The target was an Lrp/AsnC ligand binding domain-containing protein from an unclassified Halomonas.

Target sequence (possibly a single domain): MITIFVEVRADKTHAADLEALKARFSGPEIQQCYYVTGEADFMLVLLVPSMRRFQAICDALFHENPNVKWFRTLVALDRVKTSQEALPA

Starting nanobody binder, numbered sequentially along the chain: QVQLQESGGGLVQAGGSLRLSCAASGIALSGNTIAWYRQTPGKQRERIAIILSDGGIDYVDSVKGRFTISRDDAKNTMYLQMNSLIPEDTAVYYCNLDQVRGGRHNLFWGRGTQVTVSS

This is the structural model for those sequences.
Amino acid sequence: MITIFVEVRADKTHAADLEALKARFSGPEIQQCYYVTGEADFMLVLLVPSMRRFQAICDALFHENPNVKWFRTLVALDRVKTSQEALPA
Amino acid sequence: QVQLQESGGGLVQAGGSLRLSCAASGIALSGNTIAWYRQTPGKQRERIAIILSDGGIDYVDSVKGRFTISRDDAKNTMYLQMNSLIPEDTAVYYCNLDQVRGGRHNLFWGRGTQVTVSS
């Protein structure tokens, strides 16, 4: 399994357009999806069995979506730490 | 600014032909991945033909042998030759450019051109 981070920038960011994008970012390979600050609008964490499967997901989610202005992919080379810890109260 | 503009759509009888054009400005087609998509109401856009950045060409099965994608780098224009048209080819056709820089895919779309195939 390969972990891949994807930054996504939307072209249109009205509420209805964002909800349509969020609805598209579903499926078993999408482990996490965040609406983020900075240059990108979304950060996705994908877990895929192969780069070929990842390309098919990119086609469906990004290339075929007119509201995706750009996306950037980062393939994880090593899993340094992947746990979530509770914050002190 | 980057602009892609389709032309050549229209009404055609089944069995006929059309040639779609996509003129690009503000960005070169050469060195980038370019594609034709089509969309019918209520459905997701479908990529039907692609020229990869390395020059590789591919088609979906439903258009293979009938449609030909090509590029004229001197005119910065992409084409789709559409032969043996059938009513199922009726859709809005969009050109698309994917510019990859440092792992970032910058995506550009045309506004679309309507193709209608009558029986």

All structures and binding effects described here were predicted by computation, not measured.

## Round 1

When Arg104Tyr and Leu107Tyr were introduced into the binder's CDR3, the predicted complex was weaker. In the parent sequence, Arg104 formed a salt bridge with target Glu39 and lay against Trp70 and Arg72. Leu107 rested on target His63, Val68 and Phe71, its backbone hydrogen-bonded to that of Lys69. The variant could not be placed reliably on the target, and the mutations' separate effects were unresolved.

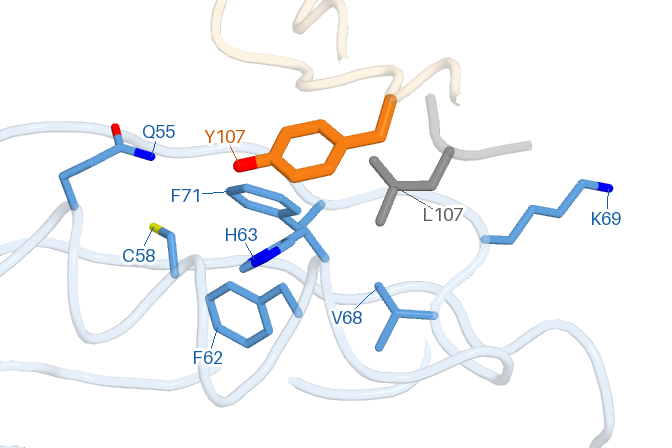
Leu107Tyr near target His63, Val68 and Phe71, with the old side chain gray, the new one orange and target residues blue. In every panel, a dashed line is a polar contact in that particular model; the discussion ignores those that don't recur across predictions.

## Round 2

The predicted grip of the Arg104Phe/Asn106Gln variant neither tightened nor loosened appreciably, and the parent sequence was retained. Phe104 lost the salt bridge but still lay against target Trp70 and Arg72. Gln106 only grazed Lys69 and Trp70, whereas Asn106 had rested on Trp70. New hydrogen bonds, from binder Asp98 to target His63 and from the binder's Gly103 backbone to Thr73, may have offset these losses.

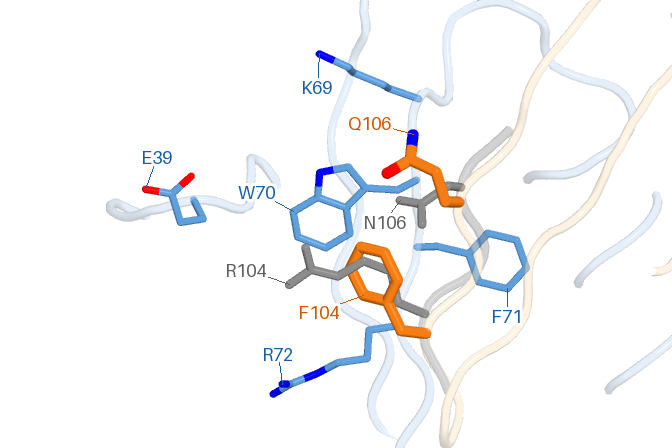
Arg104Phe and Asn106Gln with target Glu39, Lys69, Trp70 and Arg72.

## Round 3

For Leu107Phe, the model indicated impaired binding. The leucine's fit against target His63, Val68 and Phe71 gave way to an uncertain binding mode. Both side chains are hydrophobic, so the site probably selected for shape, accommodating branched leucine better than a larger, flat ring.

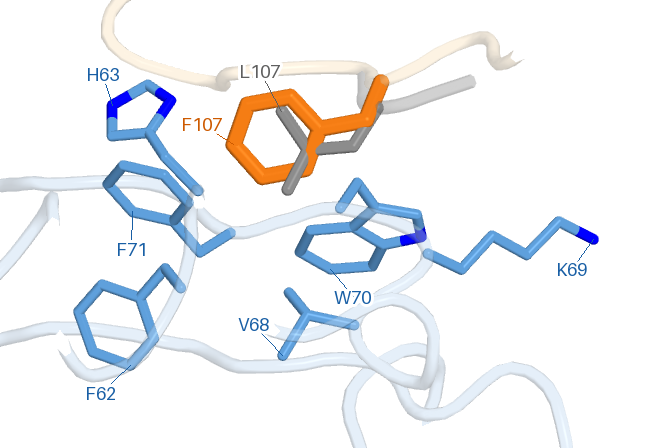
Leu107Phe among target Phe62, His63, Val68 and Phe71.

## Round 4

When Gly102Asp and Leu107Phe were introduced together in CDR3, the modelled complex was weaker. Gly102 had made only glancing contact with target Arg72, and the variant yielded no dependable structure of the complex. Leu107Phe alone had already been unfavorable, so it could account for the result, and the aspartate did not rescue it.

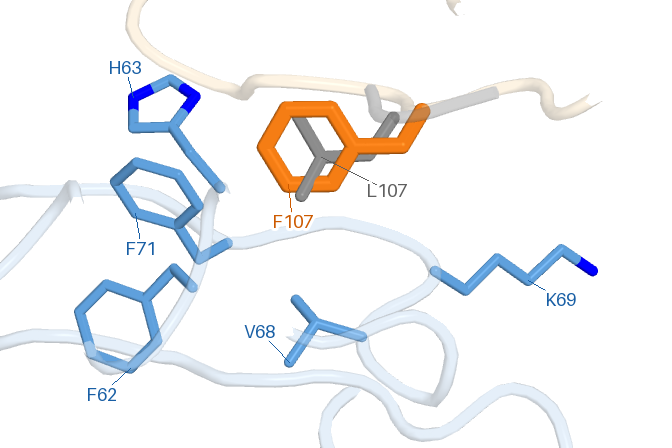
Leu107Phe beside target His63, Val68, Lys69 and Phe71.

## Round 5

The computed grip of the Asp54Ser/Gly102Asp variant tightened greatly, and it became the parent sequence. Position 54, in CDR2, had no persistent target contact before or after. The backbone of Asp102 hydrogen-bonded to target Arg72, which glycine had only brushed. Replacing flexible glycine may have steadied the loop, and an acidic residue could suit the nearby arginine, but the gain could not be assigned to either mutation alone.

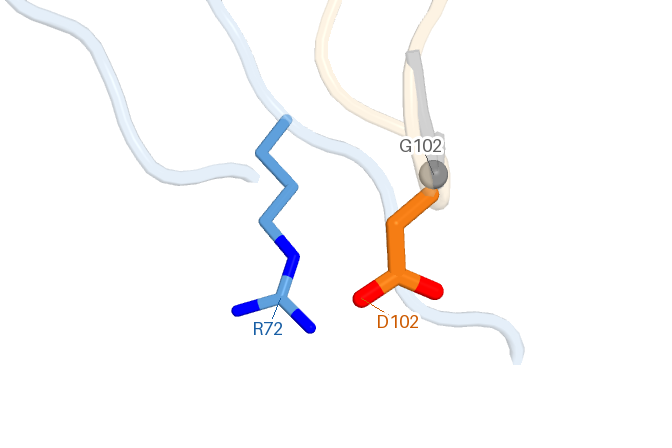
Gly102Asp next to target Arg72.

## Round 6

For Arg104Ser, the model indicated severely impaired binding. Serine still touched target Arg72 but lost both the Glu39 salt bridge and the contact with Trp70. The hydrogen bond from the binder's Asp102 backbone to Arg72 also disappeared. Because the phenylalanine variant of round 2 had tolerated losing the salt bridge, the likelier problem was a side chain too short to cover Trp70.

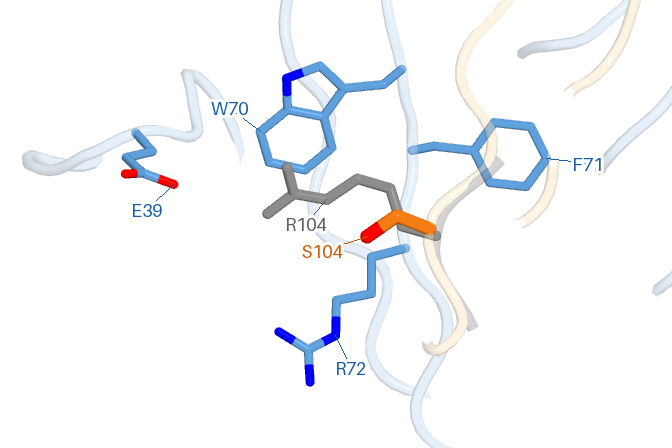
Arg104Ser with target Glu39, Trp70 and Arg72.

## Round 7

When Leu107Gln was introduced, the predicted complex was much weaker. Glutamine preserved the backbone pairing with target Lys69 and leaned on that residue, but gave up His63, Val68 and Phe71. A new hydrogen bond from binder framework Tyr37 to the target's His63 backbone did not compensate. A polar amide was presumably a poor match for this largely hydrophobic patch.

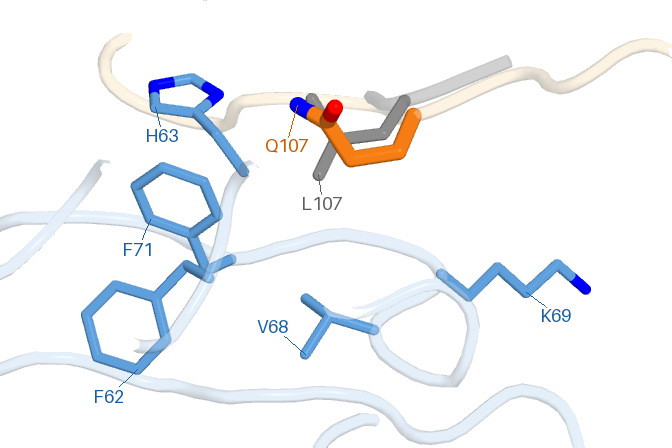
Leu107Gln with target His63, Val68, Lys69 and Phe71.

## Round 8

The modelled grip of the His105Arg variant loosened sharply. His105, in CDR3, had paired backbone to backbone with the target strand at Phe71 and also rested against that residue. With arginine, no consistent binding mode emerged. A long, charged side chain may have been hard to accommodate beside the aromatic ring.

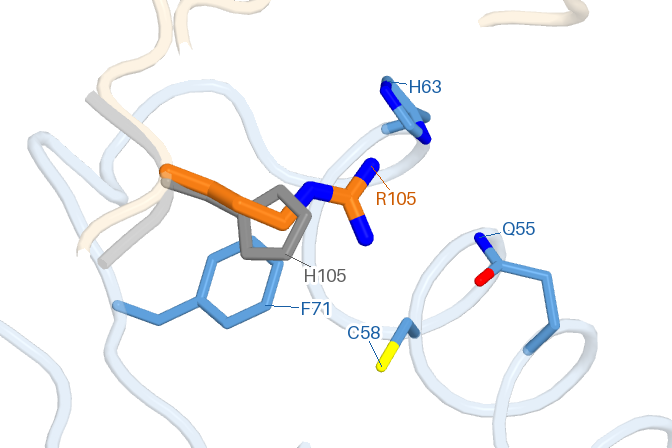
His105Arg near target Gln55, Cys58, His63 and Phe71.

## Round 9

For Asp102Gly with Asn106Arg, the model indicated greatly impaired binding. Restoring glycine reduced the backbone hydrogen bond with target Arg72 to a faint contact. Arg106 settled against target Trp70, which Asn106 had only skimmed in the parent sequence, while binder Arg104 came close to the like-charged Arg72. Repulsion and a more flexible loop were plausible causes, although the mutations were not tested separately.

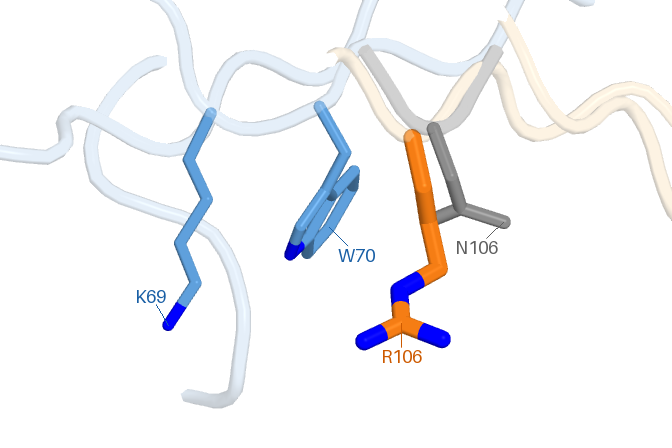
Asn106Arg beside target Lys69 and Trp70.

## Round 10

When His105Tyr was introduced, the computed complex was far weaker. Tyrosine kept both the backbone pairing and the packing with target Phe71, and binder Asp98 gained a hydrogen bond to target His63. However, binder Asp102 lost its backbone bond to target Arg72, and binder Arg104 approached that same positive charge. The larger ring may have shifted the loop, though the contacts at position 105 did not explain the loss.

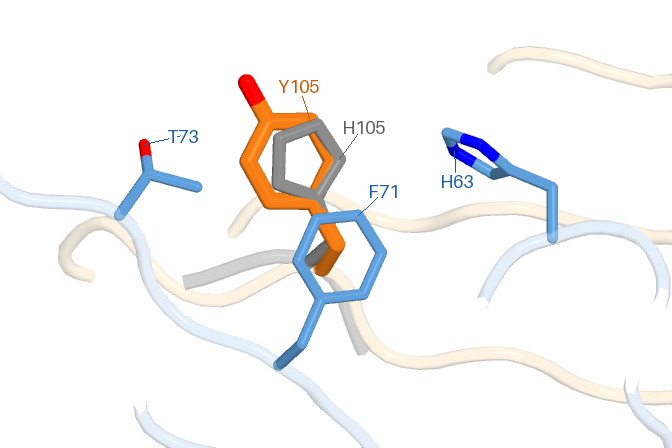
His105Tyr with target His63, Phe71 and Thr73.

## Round 11

The predicted grip of the Asp98Leu/Gly103Ile variant loosened markedly. In the parent CDR3, Asp98 lightly touched target His63, and Gly103 formed a backbone hydrogen bond with the backbone of target Thr73. The variant's position on the target was uncertain. Bulky, β-branched isoleucine might have distorted the loop, but the leucine could equally have been responsible.

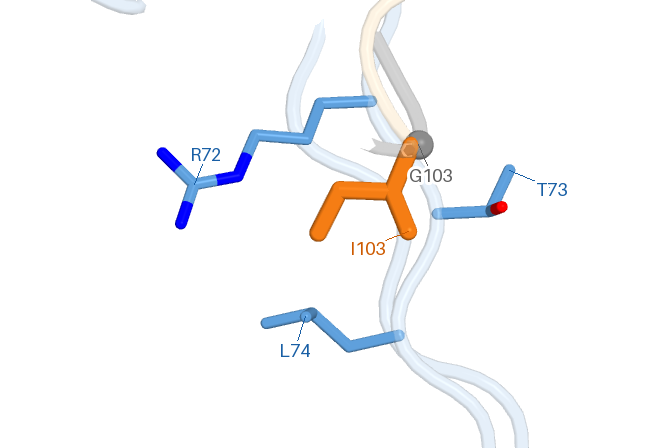
Gly103Ile near target Arg72, Thr73 and Leu74.

## Round 12

For Asn106Leu with Leu107Ser, the model indicated strongly impaired binding, and it gave no trustworthy arrangement of the complex. Asn106 had been marginal to target Lys69 and Trp70, whereas Leu107 had covered His63, Val68 and Phe71. Placing small, polar serine on that patch was the more likely cause, though it was not isolated.

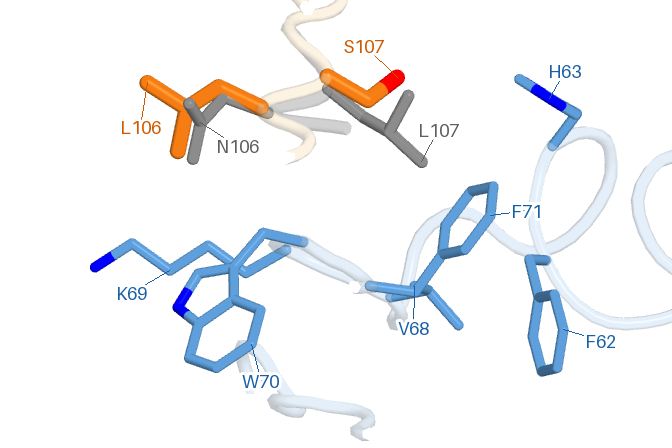
Asn106Leu and Leu107Ser, overlaid on the earlier design's pose, with target His63, Val68, Trp70 and Phe71.

## Round 13

When Asp102Gln was introduced, the predicted complex was essentially no different, and aspartate was retained. Glutamine made only slight contact with target Arg72, without the backbone hydrogen bond. Neither that bond nor the negative charge therefore seemed essential. Any benefit at position 102 may have come from replacing glycine with a less flexible residue.

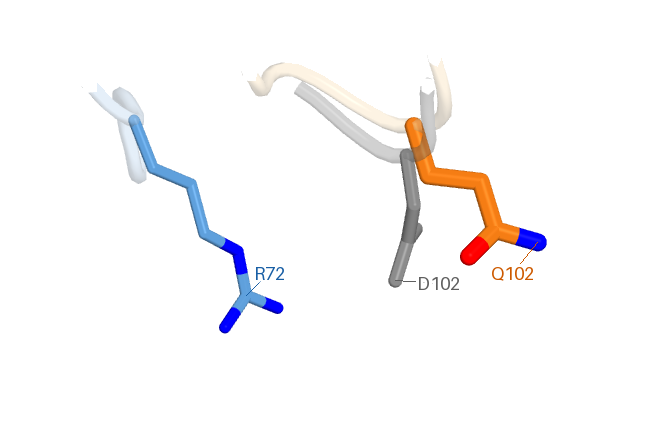
Asp102Gln next to target Arg72.

## Round 14

The computed grip of the Thr33Asn variant tightened, and it became the parent sequence. Neither residue at this CDR1 position made lasting contact with the target. Elsewhere, binder framework Gln44 gained a hydrogen bond to target Arg24, while binder Asp102 lost its backbone bond to Arg72. The effect was presumably indirect, and the contacts gave no clear mechanism.

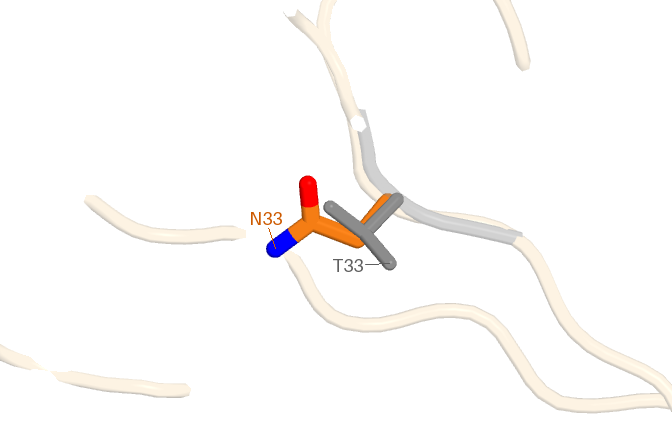
Thr33Asn, with no target residue close enough to be drawn.

## Round 15

For Leu107Gly, the model indicated drastically impaired binding, with no well-defined placement on the target. Glycine left no side chain to cover target His63, Val68 and Phe71, and may also have loosened the backbone that paired with Lys69. Along with the phenylalanine and glutamine results, this suggested that the site required both leucine's size and its hydrophobicity.

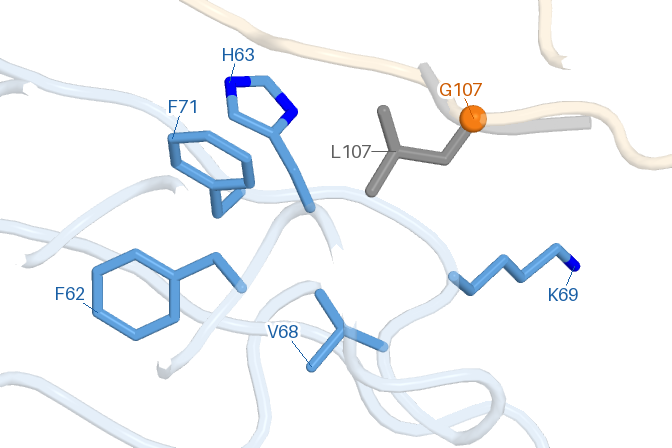
Leu107Gly with target His63, Val68, Lys69 and Phe71.

## Round 16

When Gly103Asn and Arg104Lys were introduced, the modelled complex was tighter, and both were carried into the parent sequence. Asn103 maintained the backbone pairing with target Thr73. Lys104 lay against target Trp70 and Arg72, as arginine had, but formed no salt bridge with Glu39, again suggesting that packing mattered more. No new contact explained the gain, and neither mutation could be credited individually.

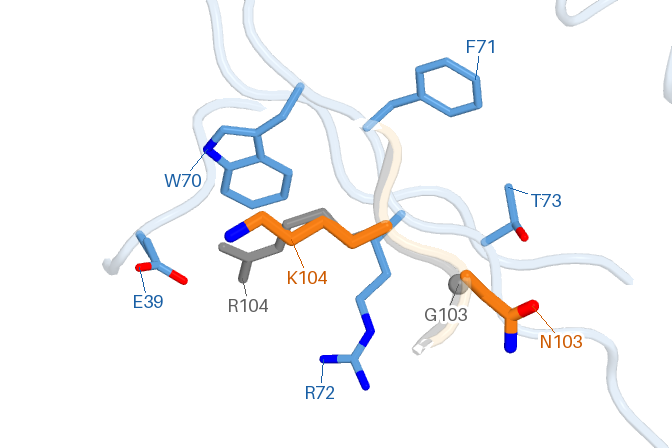
Gly103Asn and Arg104Lys with target Glu39, Trp70, Arg72 and Thr73.

## Round 17

The predicted grip of the Asp98Tyr/Lys104Asp variant loosened substantially, and no reliable complex was obtained. Asp98 had been at the fringe of target His63, while Lys104 had lain along Trp70 and Arg72. Aspartate was probably too short to cover Trp70 and might have been repelled by target Glu39, although the bulky tyrosine could also have contributed.

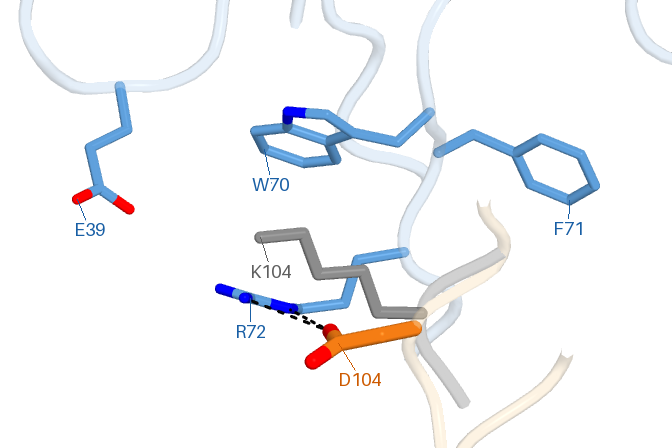
Lys104Asp near target Glu39, Trp70 and Arg72.

## Final design and target preferences

The best design came from round 16 and carried Thr33Asn, Asp54Ser, Gly102Asp, Gly103Asn and Arg104Lys. It was predicted to bind far better than the starting nanobody, with a confidently modelled interface in which the Asp102 backbone again bonded to target Arg72.

Final sequence: QVQLQESGGGLVQAGGSLRLSCAASGIALSGNNIAWYRQTPGKQRERIAIILSSGGIDYVDSVKGRFTISRDDAKNTMYLQMNSLIPEDTAVYYCNLDQVRDNKHNLFWGRGTQVTVSS

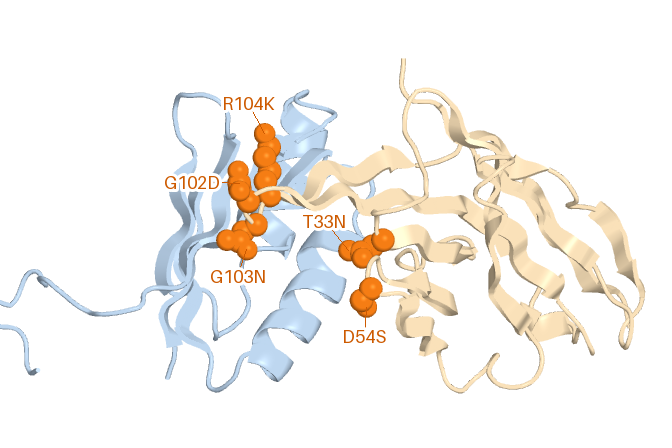
The whole final complex, with the target pale blue, the binder pale orange and side chains that differ from the start as orange spheres.

The predictions favored a CDR3 running along the target strand, with binder residues 103, 105 and 107 pairing through their backbones with Thr73, Phe71 and Lys69, respectively. The binder framework supported it: Tyr37 rested on target His63 and Glu64, Gln44 hydrogen-bonded to Arg24 and the Ala60 backbone, Arg45 and Trp109 met Pro66, and Arg47 formed a salt bridge with Asp59. These framework positions were never varied.

Among the binder side chains, the predictions favored leucine at 107, against target His63, Val68 and Phe71, and histidine at 105, against His63 and Phe71. Position 104 appeared to need enough reach to cover target Trp70 and Arg72, as lysine, arginine and phenylalanine did, whereas the Glu39 salt bridge seemed dispensable. Aspartate or glutamine suited 102, and glycine or asparagine suited 103. Asn33 and Ser54 came with predicted gains despite making no stable target contact.

The predictions argued against aromatic, polar or very small residues at 107, arginine or tyrosine at 105, and short side chains at 104. Large hydrophobic residues at 98, isoleucine at 103, and arginine or leucine at 106 were also suspect, though each was tested only alongside another mutation.